The starting design is a 69-residue minibinder that lays an extended N-terminal loop and its first and third helices against a mostly helical surface of its target, a RiboL-PSP-HEPN domain-containing protein from Actinomycetes.

Target sequence: MVGGPAPGRRTRTQAINWALVVILSSELQGFFRDLHDESAEFLALRLARGNQSHFTLMRNNFTANRELDRVNPKPETIKADFARLGVDLWSDIEARVQSGARWRQQLDRLNQARNAVAHNDPVRVSRLVAAGYPLNLATVNAWRAACIGVARNADKVVGDHMMKATGVRPW

Starting binder sequence: RKFFLLDEDIDLEKIKKKLKKHKSFDNEEEIKEKAEEVEEEPDKDSEEGQEEIIVIMLLLLVLELLKNQ

The predicted pose of the binder on its target:
Amino acid sequence: MVGGPAPGRRTRTQAINWALVVILSSELQGFFRDLHDESAEFLALRLARGNQSHFTLMRNNFTANRELDRVNPKPETIKADFARLGVDLWSDIEARVQSGARWRQQLDRLNQARNAVAHNDPVRVSRLVAAGYPLNLATVNAWRAACIGVARNADKVVGDHMMKATGVRPW
Amino acid sequence: RKFFLLDEDIDLEKIKKKLKKHKSFDNEEEIKEKAEEVEEEPDKDSEEGQEEIIVIMLLLLVLELLKNQ
Repeated sequence: MVGGPAPGRRTRTQAINWALVVILSSELQGFFRDLHDESAEFLALRLARGNQSHFTLMRNNFTANRELDRVNPKPETIKADFARLGVDLWSDIEARVQSGARWRQQLDRLNQARNAVAHNDPVRVSRLVAAGYPLNLATVNAWRAACIGVARNADKVVGDHMMKATGVRPW
Repeated sequence: RKFFLLDEDIDLEKIKKKLKKHKSFDNEEEIKEKAEEVEEEPDKDSEEGQEEIIVIMLLLLVLELLKNQ
């Protein structure tokens, strides 16, 4: 009986990498929730033109029951929430940056990893490894780089949309 | 928008090494006490303060994950 840790037992290093996946996914969701909140507020304020009832109606319809408040972030649900504001998020990011499509795919895998880790599901973890996403620090760093790239470009794309829609630049 | 892992200046190798050697790793109550202290600390904007926040958050999650083995 020779070798590393016992079968099925998570090492301290594995647990740390898994925790990094969870926190990274949580921070990505927080970023998009904040961007969506600020954008919805800005858009409703500018379009309402001082009419409080119109502001409340629009702000509420932009944010009510959005996926960012219900599920962990993945490209499809983020797209749906930003479509409420008239933003074609991934299309605009991908038109802006050559890496955009790769980043979108990486974020989908991050969502899969977060769900696999949160449910302690070794079958899903094994499938991620087989697909080229071992849960090690190198993969986490690659996911982190994709998150940073997406966050920067989402800020730009959404800001440009708000300027186009209202004539006023929000940030 | 303070997102620690989305800040490219944060060094994950350094943080991982601190986590692996952390003396409080085996004491959940001590980690929770430190988490409360970090939330009240005024020096959250320094590089050292940001790293401490990340380390404590990660320690809590690691303990949770190890309990589920």

The binder's loop rests Phe3, Leu5 and Leu6 around target Glu27, while its backbone hydrogen-bonds to target Glu27 and Arg144. In binder helix 1, Leu12 meets target Leu137 and Leu19 meets target Ile16. Binder helix 3 sets Leu58, Leu61, Val62 and Leu65 along a hydrophobic strip running from target Ala15 to Ile23.

All structures and binding changes here are computed predictions, not experimental observations. Changes are always in the binder, and target residues are marked as such.

## Variant 1: positions 12 and 66

Q: What does Leu12→Tyr + Leu66→Phe do?

A: It is predicted to bind far worse than the start. Leu12 lies against target Leu137 and Arg144, and Leu66 against target Ala15. With aromatic rings there, the binder cannot be placed reliably. Crowding is plausible, but neither change can be singled out.

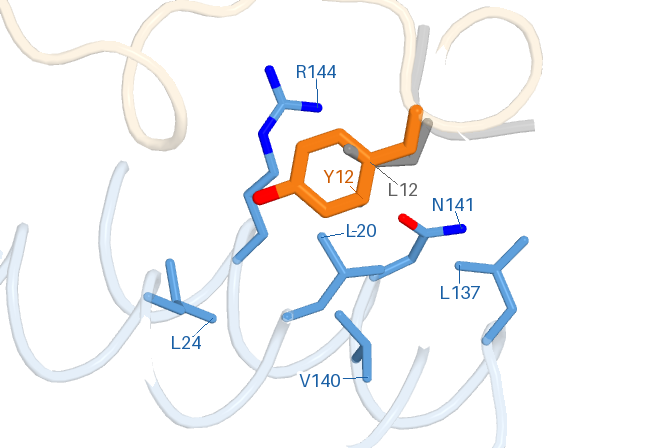
Leu12→Tyr near target Leu137 and Arg144, with the old side chain gray, the new one orange and target residues blue. Throughout, dashed lines are the polar contacts of just the one model drawn; a bond that most other predictions lack is treated as absent in the text.

## Variant 2: positions 12 and 61

Q: How does Leu12→Tyr + Leu61→Phe fare?

A: By the model, it is much less likely to bind. Leu61 normally sits on target Ala19, Val22 and Ile23, but this variant has no dependable pose. Tyr12, shared with the previous variant, is a suspect, though either ring could be responsible.

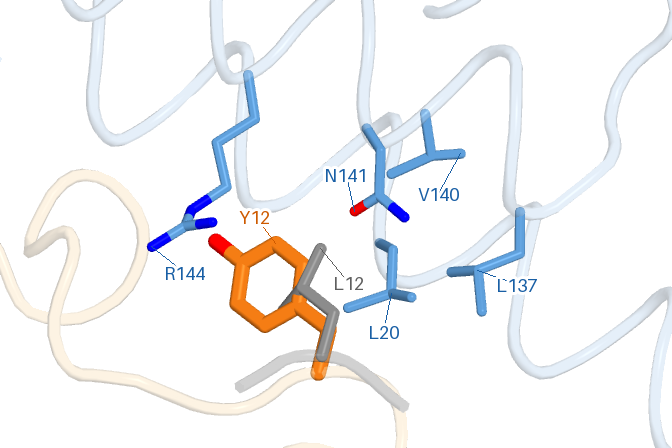
Leu12→Tyr beside target Leu20, Leu137 and Arg144.

## Variant 3: positions 19 and 62

Q: What follows from Leu19→Tyr + Val62→Leu?

A: The modelled interface deteriorates sharply. Both original residues touch target Ile16, and Val62 also meets target Ala15. The new binding arrangement is uncertain; enlarging both neighbours may overfill their shared space.

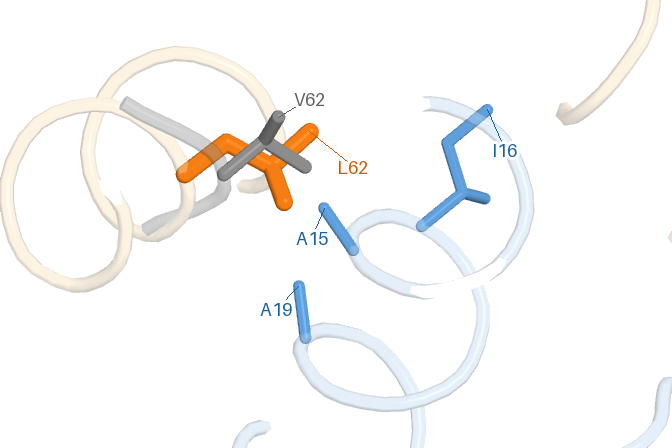
Val62→Leu with target Ala15, Ile16 and Ala19.

## Variant 4: position 62

Q: What about Val62→Ile alone?

A: It is predicted to bind far better and becomes the best design so far. Ile62 keeps target Ala15 and Ile16 and also reaches target Ala19. Isoleucine retains valine's branching next to the backbone and adds a carbon, which probably fills a small gap. Elsewhere, Leu12 gains target Leu20, although the end of helix 3 loses backbone hydrogen bonds.

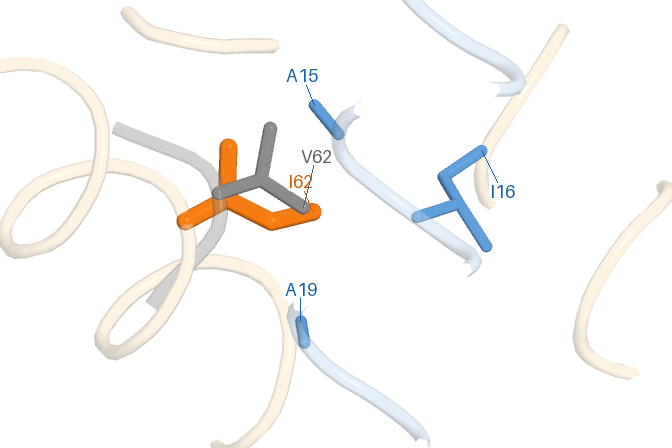
Val62→Ile facing target Ala15, Ile16 and Ala19.

## Variant 5: position 23

Q: With Ile62 carried forward, what does Lys23→Ser do?

A: It is predicted to destabilize the complex strongly. This loop lysine has no steady partner, whereas Ser23 makes a backbone hydrogen bond with target Arg12. Leu12 loses target Leu20, but the contacts do not explain so large a decline.

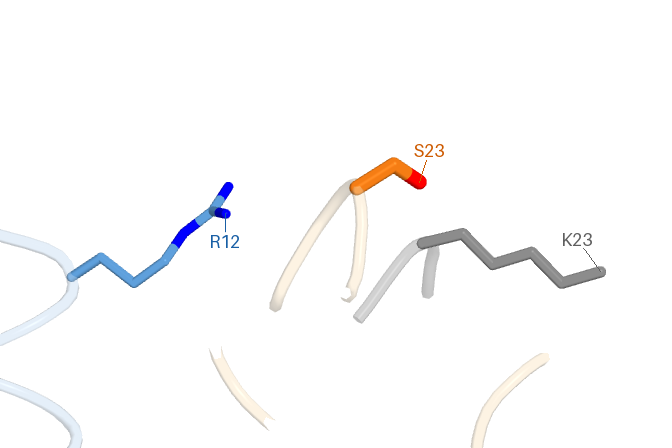
Lys23→Ser next to target Arg12.

## Variant 6: positions 3 and 10

Q: How does the loop respond to Phe3→Met + Ile10→Leu?

A: The modelled interface deteriorates greatly. Phe3 covers target Glu27, Gly30 and Phe31, of which methionine keeps only Phe31. Position 10 retains its backbone bond to target Arg144, so losing the broad, flat ring seems the likelier cause.

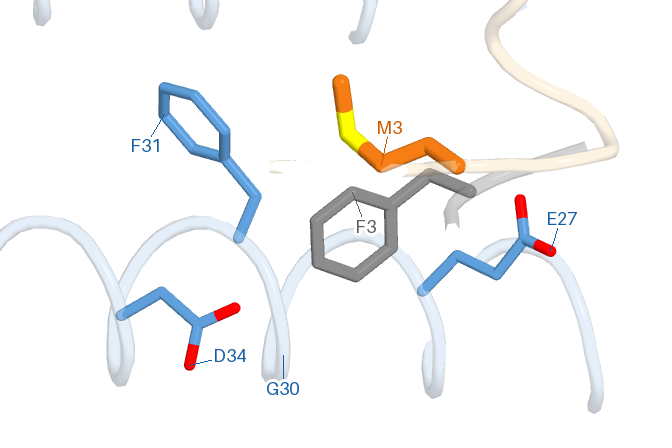
Phe3→Met near target Glu27, Gly30 and Phe31.

## Variant 7: positions 8 and 22

Q: What is the effect of Glu8→Gln + His22→Asn?

A: Predicted binding is about the same, and neither change is kept. Gln8 trades a salt bridge with target Arg152 for a hydrogen bond and leaves target Ile148. Asn22 only grazes target Arg12, where histidine makes a backbone bond. The lost contacts appear to contribute little.

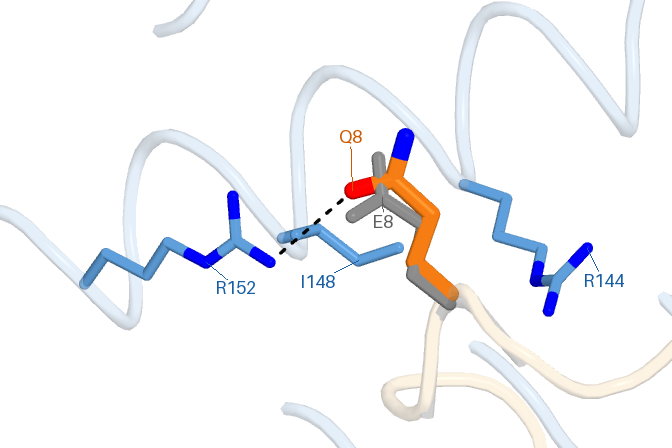
Glu8→Gln with target Arg144, Ile148 and Arg152.

## Variant 8: positions 3 and 69

Q: What happens with Phe3→Ser + Gln69→Asn?

A: The variant is predicted to bind worse. Ser3 holds none of the ring's contacts, and Leu5 slips off target Ile23 and Leu24. At the C-terminus, Asn69 hydrogen-bonds to target Asn120, which glutamine only brushes, but this apparently cannot replace the hydrophobic packing.

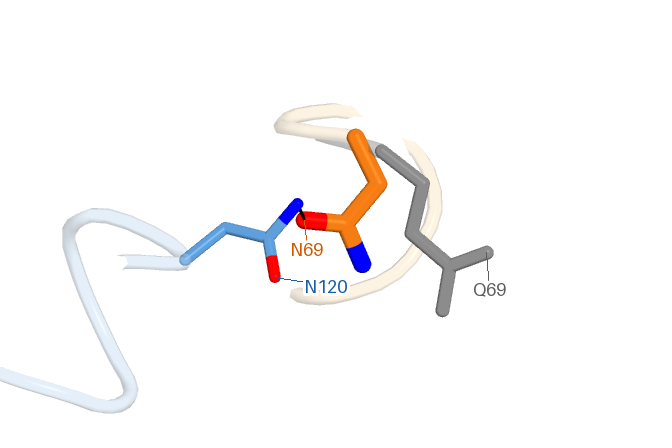
Gln69→Asn beside target Asn120.

## Variant 9: position 10

Q: How does Ile10→Val compare?

A: Predicted binding is essentially unchanged, so Ile10 stays. Either residue makes the backbone hydrogen bond to target Arg144, which probably explains the tolerance, even though neighbouring residues lose some packing.

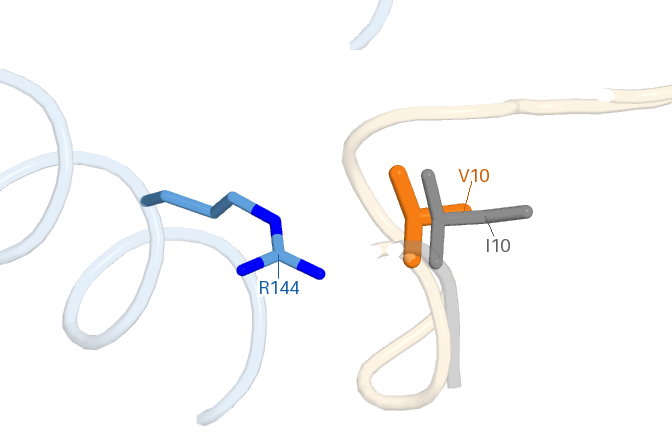
Ile10→Val next to target Arg144.

## Variant 10: position 61

Q: What does Leu61→Phe do by itself?

A: By the model, binding becomes far less likely. Phenylalanine touches target Ala19, Val22 and Ile23 just as leucine does, so the contacts offer no explanation. A rigid ring may fit poorly between the helices.

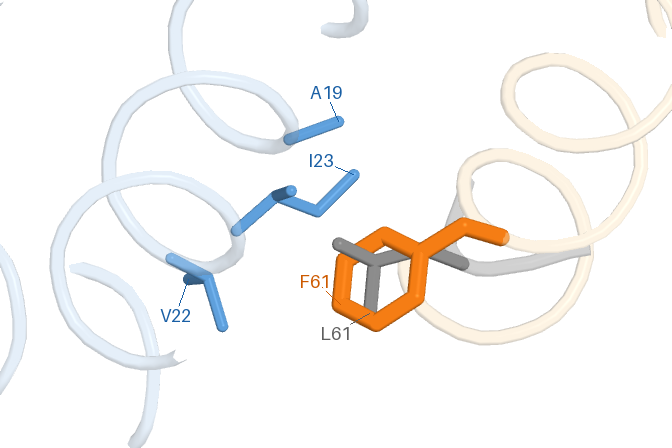
Leu61→Phe against target Ala19, Val22 and Ile23.

## Variant 11: position 3

Q: What comes of Phe3→Val?

A: It is predicted to destabilize the complex. Valine keeps target Glu27 but loses target Gly30 and Phe31, and Leu6 lets go of target Glu27. Arg1 finds new partners without making up the difference. This isolated change suggests that position 3 needs the ring's reach as well as its hydrophobicity.

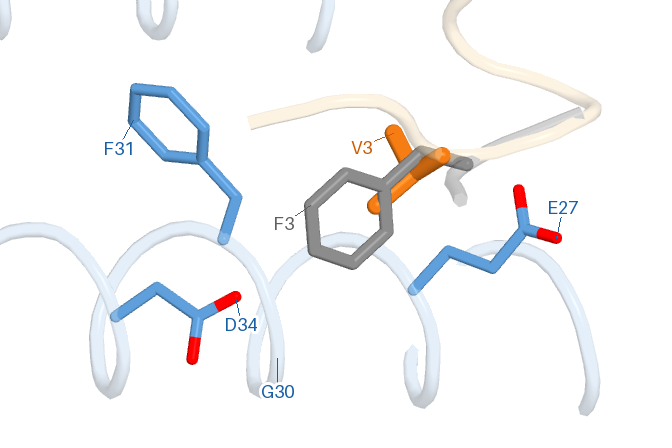
Phe3→Val with target Glu27, Gly30 and Phe31.

## Variant 12: positions 7 and 26

Q: What do the charge reversals Asp7→Arg + Asp26→Arg bring?

A: The design is predicted to bind much worse. Position 7 keeps its backbone bond to target Arg144, while position 26 loses a faint touch on target Pro7. Lys20 and Phe25 both part from target Arg12. Positive charge in these loops may be repelled by the target's arginines.

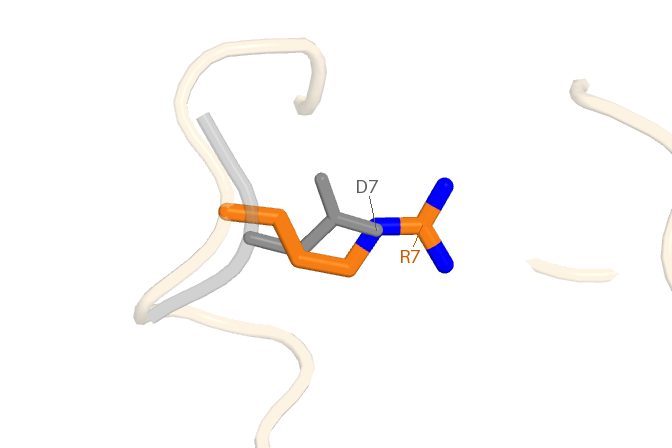
Asp7→Arg, with no target residue close enough to be drawn.

## Variant 13: positions 16 and 25

Q: How does Lys16→Gln + Phe25→Leu turn out?

A: The modelled interface deteriorates severely. Gln16, in helix 1, keeps target Leu137 and adds target Ile16 and a hydrogen bond to target Asn17. However, loop residue 25 loses target Ile16, and Ile62 loses target Ala19. That packing may outweigh the gains, though neither change is tested alone.

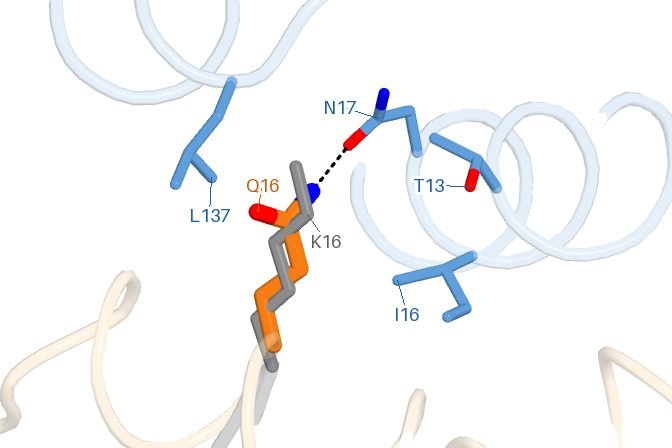
Lys16→Gln among target Ile16, Asn17 and Leu137.

## Variant 14: position 5

Q: What results from Leu5→Ile?

A: It is predicted to bind about equally well and is not adopted. Isoleucine stops packing against target Glu27 but preserves contact with target Ile23 and Leu24 and the backbone bonds to target Glu27 and Arg144. Either aliphatic shape seems to serve.

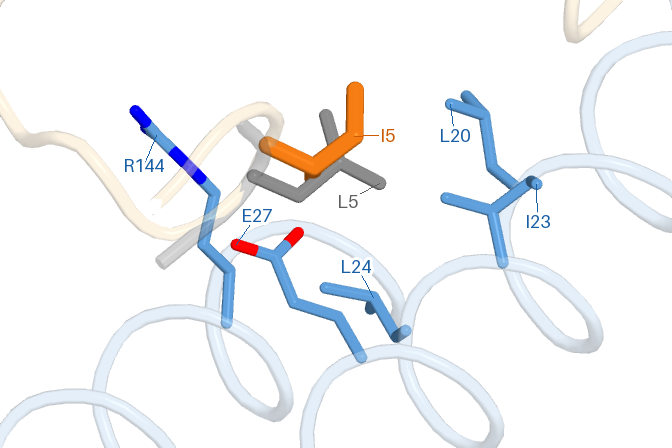
Leu5→Ile near target Ile23, Leu24, Glu27 and Arg144.

## Variant 15: positions 20 and 58

Q: What does Lys20→Glu + Leu58→Val do?

A: The modelled interface improves, making this the best design so far. Glu20, in helix 1, keeps the backbone bond to target Arg12, hydrogen-bonds to target Thr13 and rests on target Ile16. Val58 retains target Ile23 but gives up target Ala19 and Leu20. An acid plausibly suits this arginine-rich region, but the credit belongs to the pair.

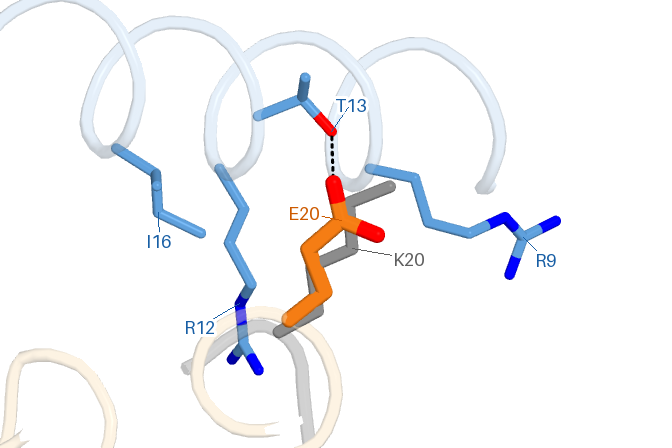
Lys20→Glu with target Arg9, Arg12, Thr13 and Ile16.

## Variant 16: positions 6 and 58

Q: Building on Glu20 and Val58, how does Leu6→Trp + Val58→Thr fare?

A: It is far less likely to bind, by the model. Leu6 touches target Glu27, whereas tryptophan spreads to target Leu24, Phe31, Ile148 and their neighbours. Yet its backbone bond to target Glu27 disappears, and Phe3 loses target Glu27 and Gly30. Thr58 still meets target Ile23. The bulky ring may displace the loop, or the hydroxyl may suit the hydrophobic strip poorly.

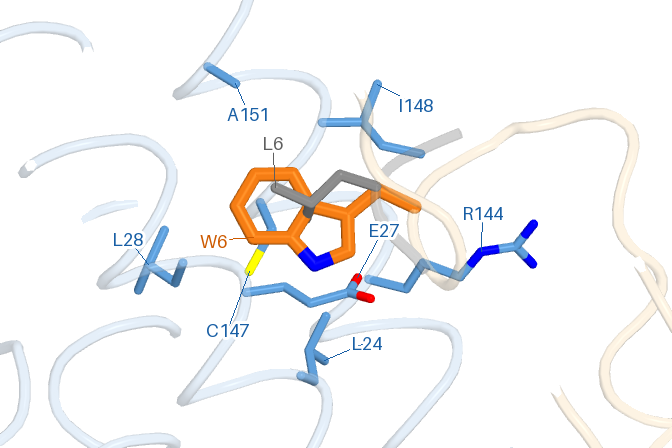
Leu6→Trp among target Leu24, Glu27, Cys147 and Ile148.

## Variant 17: position 19

Q: What is the effect of Leu19→Gln?

A: It is predicted to destabilize the complex greatly. Leucine covers target Ile16, and with glutamine no trustworthy pose emerges. A polar amide is probably a poor partner for that hydrocarbon surface.

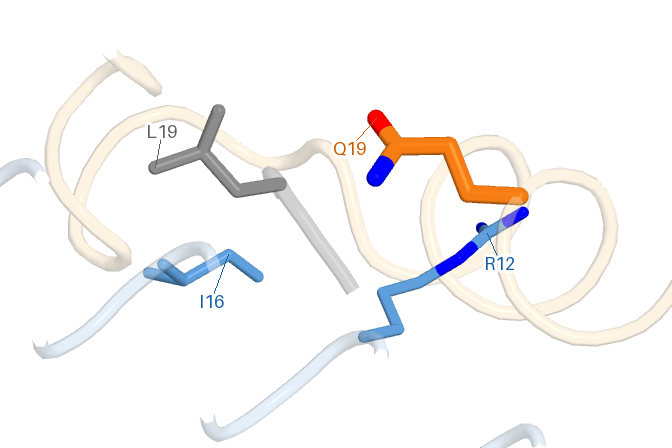
Leu19→Gln near target Arg12 and Ile16, with the variant laid onto the earlier design's pose.

## Variant 18: positions 58 and 65

Q: What happens with Val58→Lys + Leu65→Phe?

A: This pair is predicted to bind far worse. Lys58 keeps target Ile23 and forms a salt bridge with target Glu27. Phe65 loses leucine's hold on target Trp18 and Ala19, and Leu61 also leaves target Ala19. Helix 3 may be shifting out of its seat.

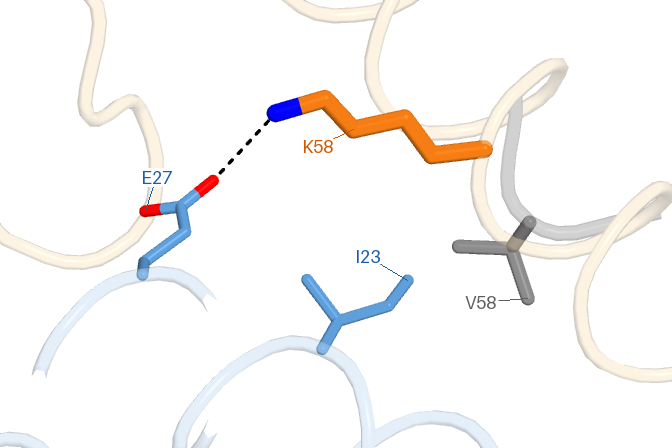
Val58→Lys near target Ile23 and Glu27, with the old binder laid onto the new pose.

## Variant 19: positions 65 and 66

Q: What follows from Leu65→Phe + Leu66→Glu?

A: The pair is predicted to stabilize the complex, and both changes are kept. Phe65 retains target Trp18 and Ala19, extends to target Arg10, Val22 and Val117, and makes a backbone bond with target Arg10. Glu66 skims target Arg9 and Arg10, where leucine has no steady contact, and Val58 now reaches target Ala19 and Leu20. Broader packing and complementary charge may both help. Given variant 18, the ring's fit seems to depend on the residues around it.

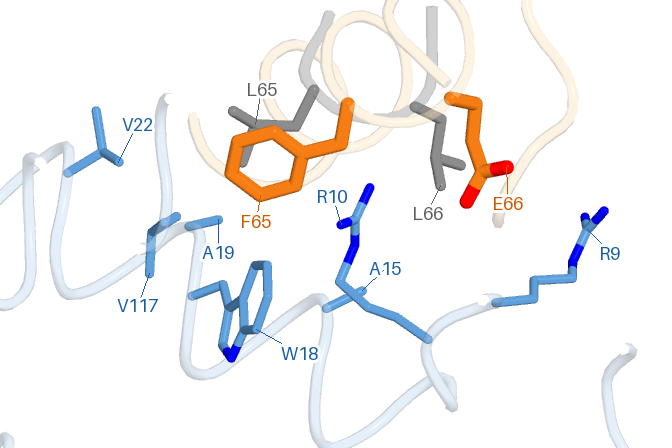
Leu65→Phe + Leu66→Glu with target Arg9, Arg10, Trp18, Val22 and Val117.

## The resulting design

Variant 19 is the best overall and is predicted to bind far better than the start, with a confidently modelled interface. It carries Lys20→Glu + Leu58→Val + Val62→Ile + Leu65→Phe + Leu66→Glu.

Final binder sequence: RKFFLLDEDIDLEKIKKKLEKHKSFDNEEEIKEKAEEVEEEPDKDSEEGQEEIIVIMVLLLILEFEKNQ

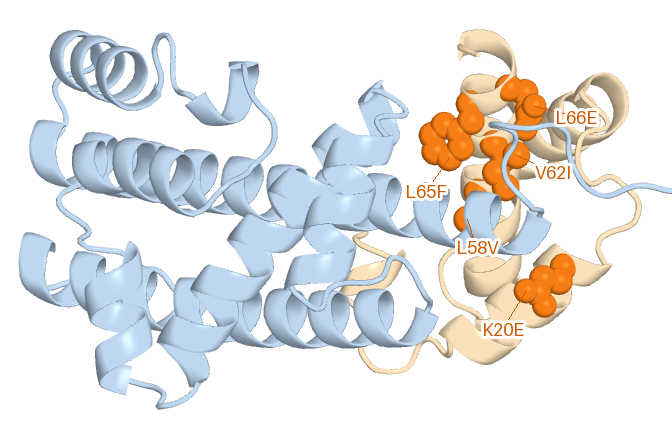
The final complex, with the target pale blue, the binder pale orange and side chains that differ from the start as orange spheres.

## What this target wants

The predictions favor closely fitted hydrophobic side chains along the target strip from Ala15 to Ile23. On the binder, that means leucine at 19 and 61, an aliphatic residue at 58, and isoleucine at 62, the only gain traced to a single change. Phe65 is favored alongside Glu66, and Glu20 alongside Val58; both acids lie near target arginines. Leu12 and Phe25 supply further packing that appears worth keeping.

In the binder's N-terminal loop, the predictions favor phenylalanine at 3, leucine or isoleucine at 5, and a backbone positioned to bond with target Glu27 and Arg144. Binder positions 8, 10 and 22 tolerate some conservative changes.

They argue against giving up the binder's ring at 3, placing a ring at 61 or making 19 polar. On the weaker evidence of paired changes, they also discourage Trp6, Tyr12, a polar or charged residue at 58, and arginines at 7 and 26. An added hydrogen bond or salt bridge is no assurance of better predicted binding, especially when hydrophobic packing is lost with it.